Questions and Answers at a Two-Helix Surface: A Nanobody Against a YpoC Family Protein

The surface that the binder covers is formed mainly by two helices of the target, with a short loop between them. It mixes greasy patches with acidic and polar side chains, so a binder has to satisfy both. The target is a YpoC family protein from Macrococcus, and the sequence shown may be one domain of it. The binder is a nanobody, a single antibody domain that reaches its target largely through three loops, CDR1, CDR2 and CDR3.

Target sequence: MNTRVKELEQILDVYSSERMLNSNEAKQLLDEYYHYILHLMNELNGVSHEKQVSSFTIKPLNYDERIQYINERKYHFMGYQQMKTMINELNKLIAVQHIKKKRQQ

Starting nanobody: QVQLVESGGGSVQAGGSLRLSCAASGRTFGIVLVAWFRQAPGKERENVAVIFSSGGRTYYAESVKGRFTISRDNAKNTVYLQMNSLKPEDTAVYYCAALVKERDPYGNPIPVIYWGQGTQVTVSS

Computed backbone of the complex, before any changes:
Amino acid sequence: MNTRVKELEQILDVYSSERMLNSNEAKQLLDEYYHYILHLMNELNGVSHEKQVSSFTIKPLNYDERIQYINERKYHFMGYQQMKTMINELNKLIAVQHIKKKRQQ
Amino acid sequence: QVQLVESGGGSVQAGGSLRLSCAASGRTFGIVLVAWFRQAPGKERENVAVIFSSGGRTYYAESVKGRFTISRDNAKNTVYLQMNSLKPEDTAVYYCAALVKERDPYGNPIPVIYWGQGTQVTVSS
Repeated sequence: MNTRVKELEQILDVYSSERMLNSNEAKQLLDEYYHYILHLMNELNGVSHEKQVSSFTIKPLNYDERIQYINERKYHFMGYQQMKTMINELNKLIAVQHIKKKRQQ
Repeated sequence: QVQLVESGGGSVQAGGSLRLSCAASGRTFGIVLVAWFRQAPGKERENVAVIFSSGGRTYYAESVKGRFTISRDNAKNTVYLQMNSLKPEDTAVYYCAALVKERDPYGNPIPVIYWGQGTQVTVSS
């Protein structure tokens, strides 16, 4: 897991437990956390420039529905939990892809 | 830029007390909160206590409620963690962190997180 992402989660977990995810500071951290999902999607799909989400061919299960769910609840406990789950799944998919790449070298 | 330095760690018998300090320096005006975290061997780092700059609101992890008190001395830019009734389970490296409102080169506000290097607390039975 990226050091910045773990750092964001540690602070965001505090805001979540205090029911303050809609505060101005938390919203900025949540926006960064959300954009990290798009960064991981680019990495998973081998895209050197950020692309529209709908152009990705390699996706976690139910990705499009889950992104819609997140966007509707980005500054709420349920949206934050879905982002955590999505990032965890994306990290696993990228790790598998990286292992396969090394074996093909 | 903000720098955080922890101090006050050490060894103590179960039931004893310690007071940790987190001294902040640099551009401390933008600090939104200061938090104490701890990491025991083989475990993930966990939040222990938080103090917010606005209103002085505090938060405590359930495992330390009633035993630990977080407080602030604004004149010294220092946050304290008073740890009473210490248990062997409190043994960990304790870190302070600060969430700071800074500005990017275009003047837009951005939140930045700073960490101290940690101080060891050891509680023997």

Residues are numbered sequentially along each chain as shown, not by an antibody scheme. Every structure and every outcome below was computed; none of these nanobodies was made or tested in a laboratory, so all effects on binding are predictions.

On the target, the first helix offers Glu7, Ile11, Val14, Tyr15 and Glu18, the loop offers Met20, and the second helix offers Glu25, Gln28 and Leu29. Each trial below changes one nanobody residue in the best design so far.

Trial 1. Problem: Glutamate 102 to aspartate is a mutation in CDR3 that keeps the negative charge but shortens the side chain. Does the length matter here? Solution: The mutation scores about level with the starting design, which stays the best design so far. Neither the nanobody's Glu102 nor its replacement Asp102 has a steady contact with the target, which probably explains why so little changes.

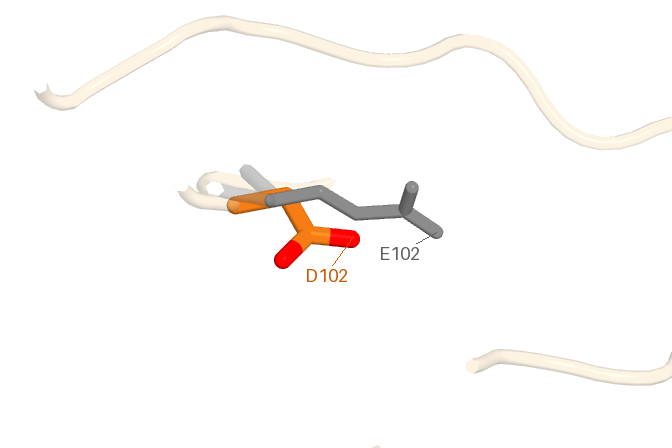
Glutamate 102 to aspartate, with the old side chain in gray and the new one in orange; no target residue, which would be blue, is close enough to be drawn. Throughout, dashed lines are the polar contacts of just the one model drawn; a bond that most other predictions lack is treated as absent in the text.

Trial 2. Problem: Proline 111 to leucine, also in CDR3, swaps a compact ring for a longer, flexible, greasy side chain. What follows? Solution: The modelled interface improves by a large margin, and the mutation is carried forward. Pro111 packs against the target's Gln28 and Leu29. Leu111 keeps both and adds Glu25, while its backbone gains a hydrogen bond to the target's Arg4. A salt bridge between the nanobody's Glu44 and the target's Lys6 disappears, evidently at little cost. The larger greasy side chain likely covers more of the second helix.

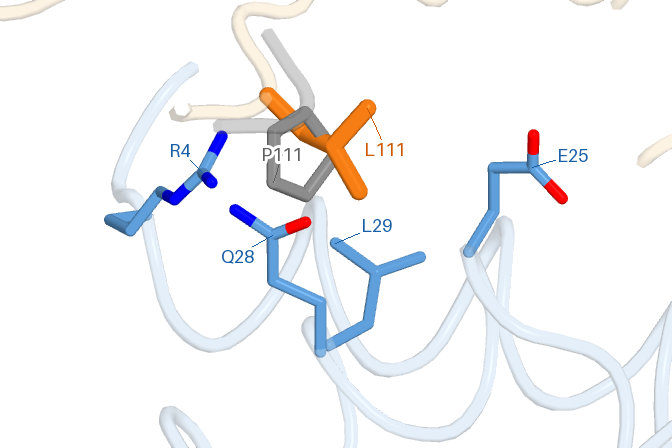
Proline 111 to leucine, near target residues Arg4, Glu25, Gln28 and Leu29.

Trial 3. Problem: Arginine 57 to serine, in CDR2, removes a long, positively charged side chain and leaves a small polar one. Can the design spare it? Solution: Binding is predicted to be impaired, so arginine stays. In the best design so far, Arg57 forms a salt bridge with the target's Glu18, hydrogen-bonds to that residue's backbone and packs against Met20. Ser57 has no steady contact with the target. The loss of a positive charge facing an acidic residue is the likely reason.

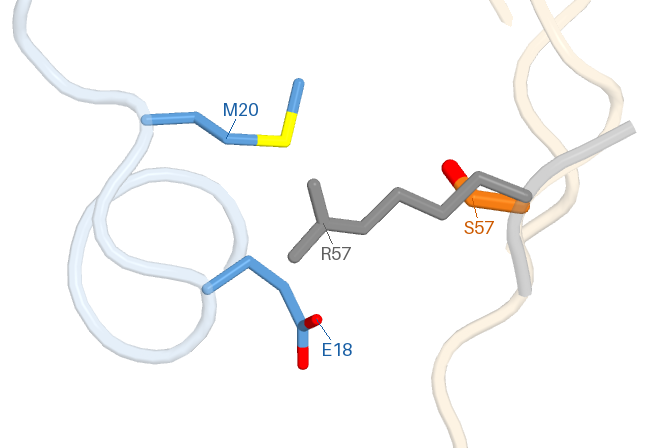
Arginine 57 to serine, near target residues Glu18 and Met20.

Trial 4. Problem: Phenylalanine 52 to tyrosine, in CDR2, keeps the aromatic ring and adds a hydroxyl group. Is that extra polarity useful? Solution: In silico the variant performs about the same as the best design so far, and phenylalanine is kept. Phe52 packs against the target's Tyr15 and Met20, whereas Tyr52 makes only slight contact with Val14, Glu18 and Met20. Elsewhere the trade is mixed: Glu44 of the nanobody regains its salt bridge with the target's Lys6, but Arg57 loses its hydrogen bond to the backbone of Glu18. These gains and losses may roughly cancel.

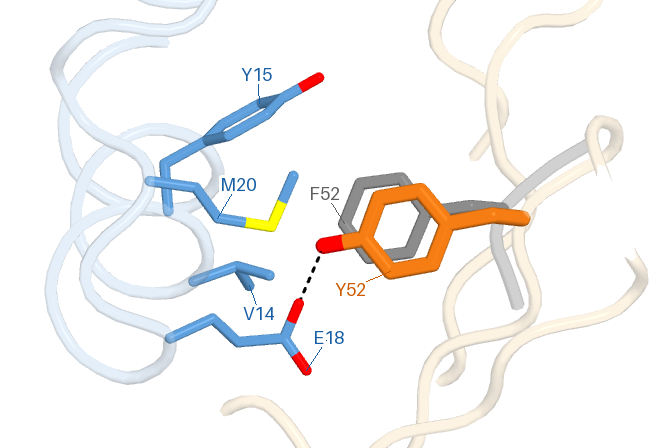
Phenylalanine 52 to tyrosine, near target residues Val14, Tyr15, Glu18 and Met20.

Trial 5. Problem: Arginine 57 to leucine returns to the CDR2 position of trial 3, this time with a sizeable greasy side chain. Can bulk stand in for charge? Solution: The variant scores below the best design so far and is not adopted. Leu57 still packs against the target's Met20, but the salt bridge and hydrogen bond to Glu18 are gone. Serine and leucine differ greatly in size and greasiness, yet both lack the charge and both do worse, which suggests that the charge is what counts.

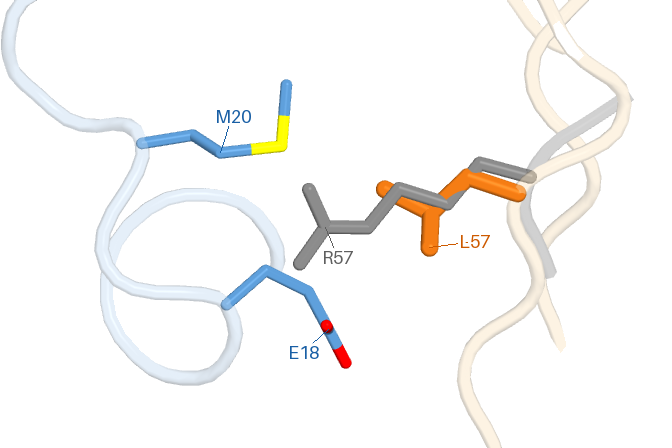
Arginine 57 to leucine, near target residues Glu18 and Met20.

Trial 6. Problem: Leucine 111 to valine trims the CDR3 side chain introduced in trial 2 while keeping it greasy. Is the shorter version enough? Solution: The modelled interface deteriorates, and leucine 111 stays. Val111 still packs against the target's Glu25, Gln28 and Leu29, but the backbone hydrogen bond to Arg4 is lost. The salt bridge from the nanobody's Glu44 to the target's Lys6 returns without rescuing the design. Valine's smaller size probably fills this site less well.

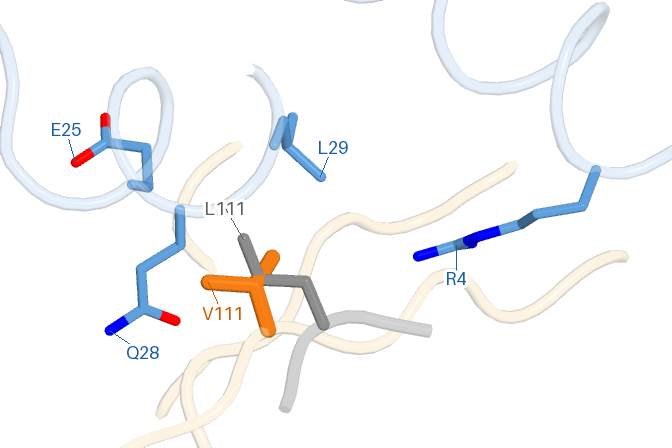
Leucine 111 to valine, near target residues Arg4, Glu25, Gln28 and Leu29.

Trial 7. Problem: Phenylalanine 52 to tryptophan revisits the CDR2 position of trial 4 with a larger aromatic side chain that can also hydrogen-bond. How does it compare? Solution: The variant outperforms the best design so far in silico and replaces it. Trp52 keeps the packing on the target's Tyr15 and Met20, adds Val14, and forms a hydrogen bond to Tyr15. Tyrosine could also hydrogen-bond but brought no gain, so tryptophan's broader aromatic surface is a plausible part of the difference.

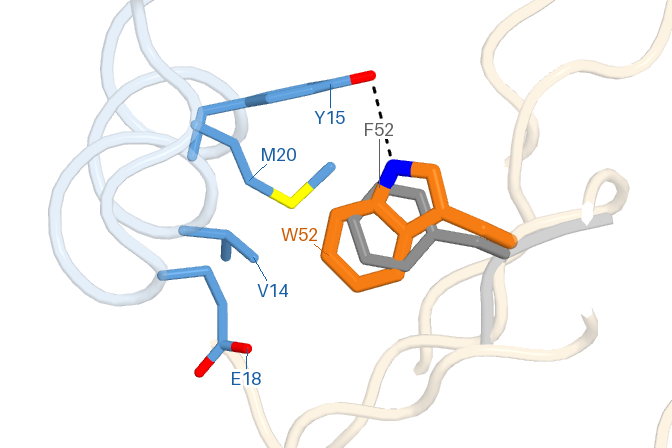
Phenylalanine 52 to tryptophan, near target residues Val14, Tyr15, Glu18 and Met20.

Trial 8. Problem: Leucine 99 to lysine, in CDR3, replaces a greasy side chain with a long, positively charged one. With acidic residues on the target, could this help? Solution: Binding is predicted to be far worse, and leucine stays. Leu99 packs against the target's Leu29. For Lys99 the modelling does not settle on a trustworthy placement, so its contacts cannot be read. A charge placed beside a greasy neighbour is a likely cause.

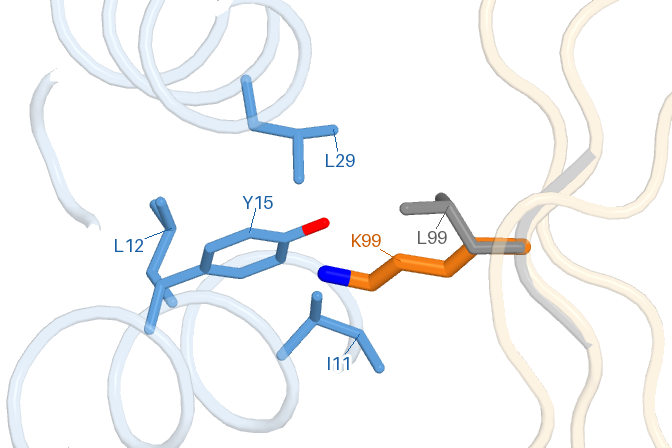
Leucine 99 to lysine, laid onto the earlier design's pose, near target residues Ile11, Leu12, Tyr15 and Leu29.

Trial 9. Problem: Valine 50 to methionine, in CDR2, extends a greasy side chain. Does the added reach pay? Solution: There is no clear change, and valine is retained. Val50 packs against the target's Val14, and Met50 reaches Ile11 as well. Meanwhile, the nanobody's Phe37 loses its packing on Ile11, Asn47 on Val14 and Tyr59 on Ser17. The new contact may simply replace old ones.

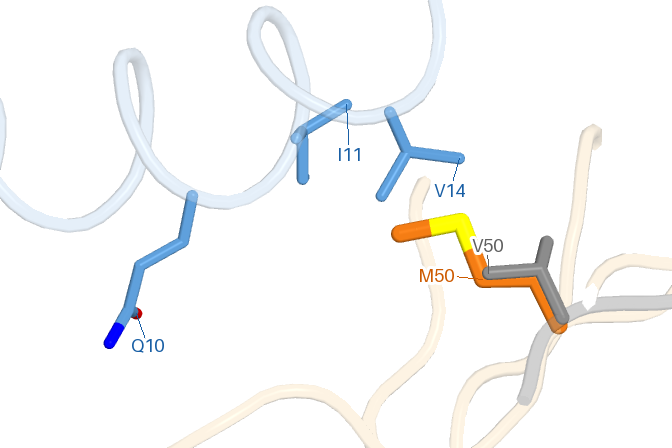
Valine 50 to methionine, near target residues Gln10, Ile11 and Val14.

Trial 10. Problem: Leucine 99 to phenylalanine keeps the CDR3 position of trial 8 greasy but makes it larger and aromatic. Is there room? Solution: The variant falls far below the best design so far and is set aside. Phe99 packs against the target's Ile11 and Val14 instead of Leu29. Around it, the nanobody's Val32 loses Glu25, Leu33 loses Tyr15 and Phe37 loses Gln10, although Trp52 and Leu111 pick up new contacts. The bulkier ring probably disturbs its neighbours more than it helps.

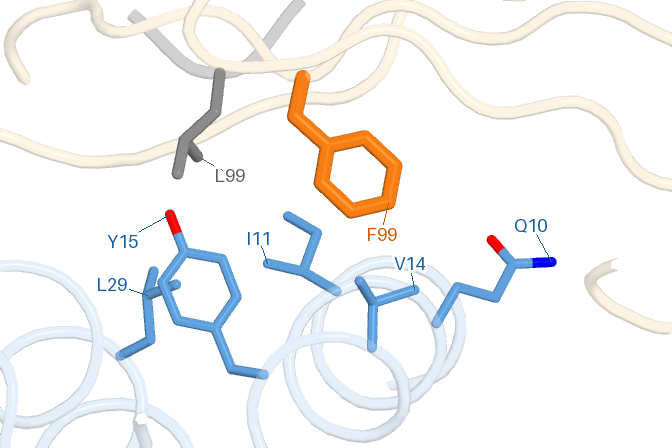
Leucine 99 to phenylalanine, near target residues Gln10, Ile11, Val14, Tyr15 and Leu29.

Trial 11. Problem: Valine 34 to threonine, in CDR1, exchanges a greasy side chain for a polar one of similar size. Does the target notice? Solution: The two designs rank about equally, so valine remains. Neither side chain has a steady contact with the target, in keeping with the flat result.

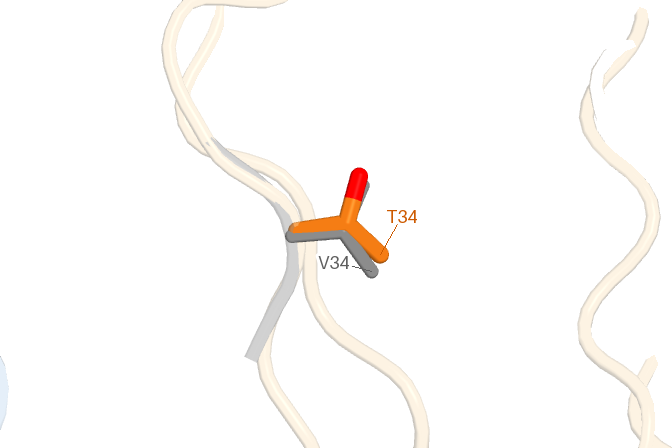
Valine 34 to threonine, with no target residue close enough to be drawn.

Trial 12. Problem: Proline 105 to serine, in CDR3, replaces a rigid residue with a small, more flexible one. Does the loop suffer or benefit? Solution: Neither, as far as the prediction shows, and proline is kept. Position 105 has no steady contact with the target before or after. The nanobody's Arg57 gains packing on the target's Glu18, with no visible benefit.

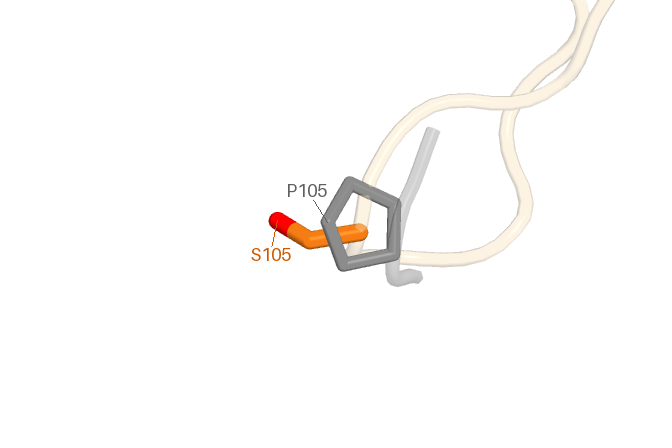
Proline 105 to serine, with no target residue close enough to be drawn.

Trial 13. Problem: Phenylalanine 29 to serine, in CDR1, removes a large aromatic side chain. What does the interface lose? Solution: Very little, it seems: predicted binding is essentially unchanged, and phenylalanine stays. Neither Phe29 nor Ser29 makes a steady contact with the target.

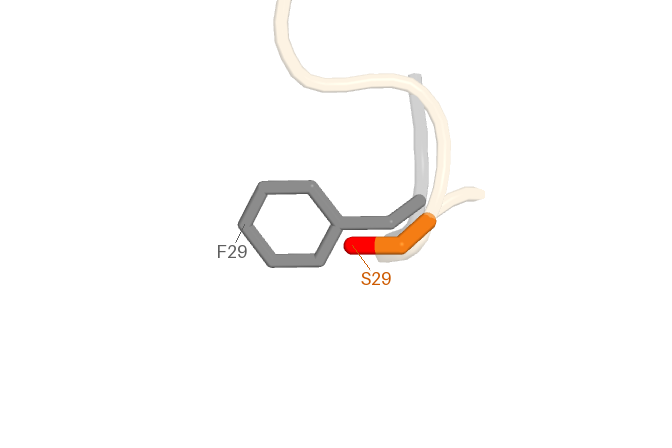
Phenylalanine 29 to serine, with no target residue close enough to be drawn.

Trial 14. Problem: Leucine 33 to valine, in CDR1, makes a greasy side chain slightly smaller. Is the difference important? Solution: The mutation is predicted to impair binding, and leucine is retained. Leu33 packs against the target's Tyr15, which Val33 only grazes. The nanobody's Lys101 also loses its salt bridge and packing with the target's Glu25. The shorter side chain probably leaves Tyr15 less well covered.

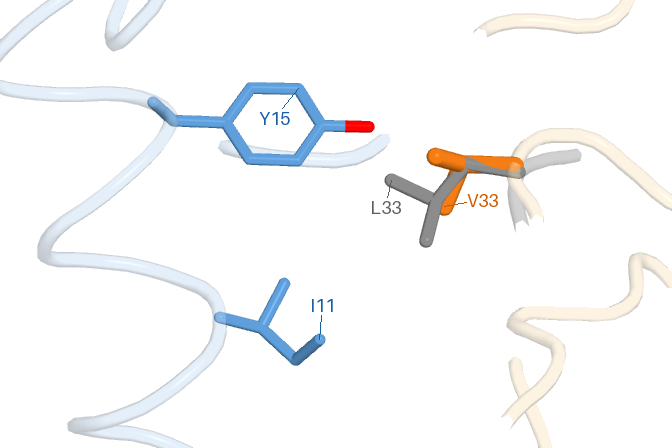
Leucine 33 to valine, near target residues Ile11 and Tyr15.

Trial 15. Problem: Leucine 33 to tyrosine takes the same CDR1 position the other way, towards a large aromatic side chain with a hydroxyl group. Does more size help? Solution: This variant also underperforms in silico, and leucine stays. Tyr33 packs against the target's Tyr15 and adds Ile11, but the nanobody's Phe37 loses Ile11 and its Leu99 shifts from Leu29 to Ile11. The larger residue appears to crowd its neighbours.

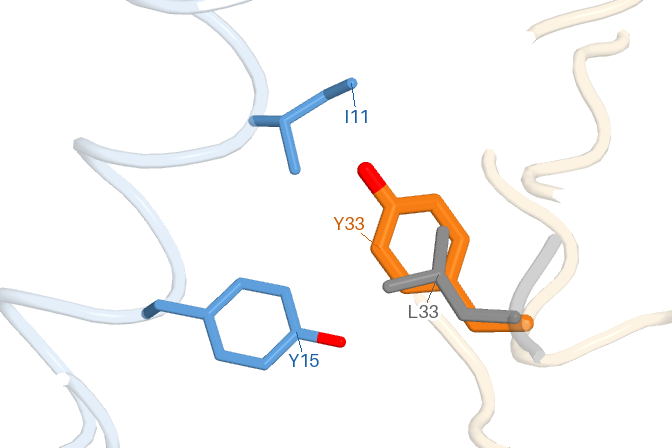
Leucine 33 to tyrosine, near target residues Ile11 and Tyr15.

Trial 16. Problem: Valine 32 to histidine, in CDR1, replaces a small greasy side chain with a polar ring that can hydrogen-bond. Is that a good exchange? Solution: The modelled interface scores worse, and valine is kept. Val32 packs against the target's Glu25. His32 retains that packing and adds hydrogen bonds to Tyr15 and Glu25, while the nanobody's Tyr59 loses Ser17. The contacts do not explain the decline.

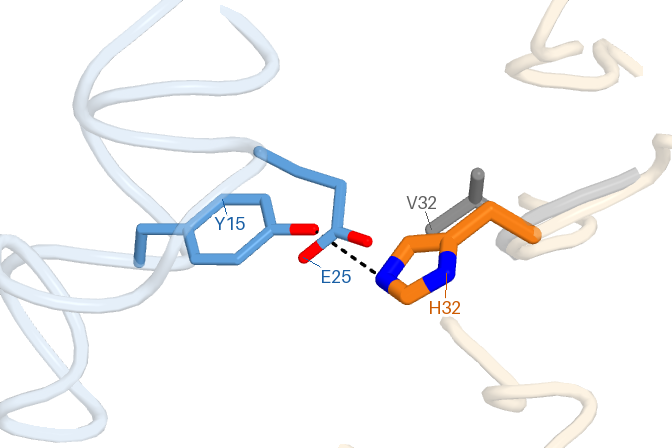
Valine 32 to histidine, near target residues Tyr15 and Glu25.

The overall best is the design from trial 7, which carries leucine 111 and tryptophan 52. It is predicted to bind far better than the starting nanobody, with a confidently modelled interface.

Final nanobody: QVQLVESGGGSVQAGGSLRLSCAASGRTFGIVLVAWFRQAPGKERENVAVIWSSGGRTYYAESVKGRFTISRDNAKNTVYLQMNSLKPEDTAVYYCAALVKERDPYGNPILVIYWGQGTQVTVSS

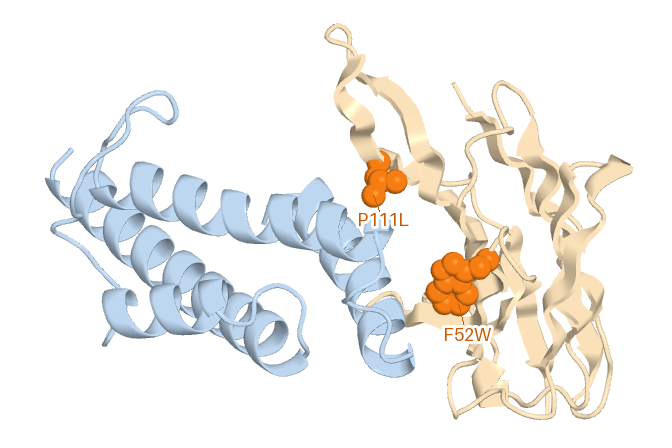
The whole final complex, with the target in pale blue, the nanobody in pale orange and the side chains that differ from the start as orange spheres.

What does this target want from a binder? Across the second helix, the predictions favor leucine at nanobody position 111, over both proline and valine, to cover Glu25, Gln28 and Leu29. At position 52, they favor tryptophan against Val14, Tyr15 and Met20; phenylalanine and tyrosine rank lower and about level with each other.

Position 57 calls for a positive charge facing the target's Glu18, since neither a small polar nor a greasy replacement suffices. Positions 33 and 99 favor leucine. At 33, both a smaller and a larger side chain do worse; at 99, a charged one and a bulky aromatic one do much worse. Valine is preferred to histidine at position 32, though the reason is unclear, while position 50 tolerates either valine or methionine.

The predictions also advise against judging a design by counting contacts. New hydrogen bonds at position 32 accompany a worse result, and the salt bridge from the nanobody's Glu44 to the target's Lys6 comes and goes without tracking success. Positions 29, 34, 102 and 105 lie away from steady contact, and the single change tried at each makes little difference. What to avoid, then, is losing the charge at 57, placing a charge at 99, or forcing bulk into 33 or 99.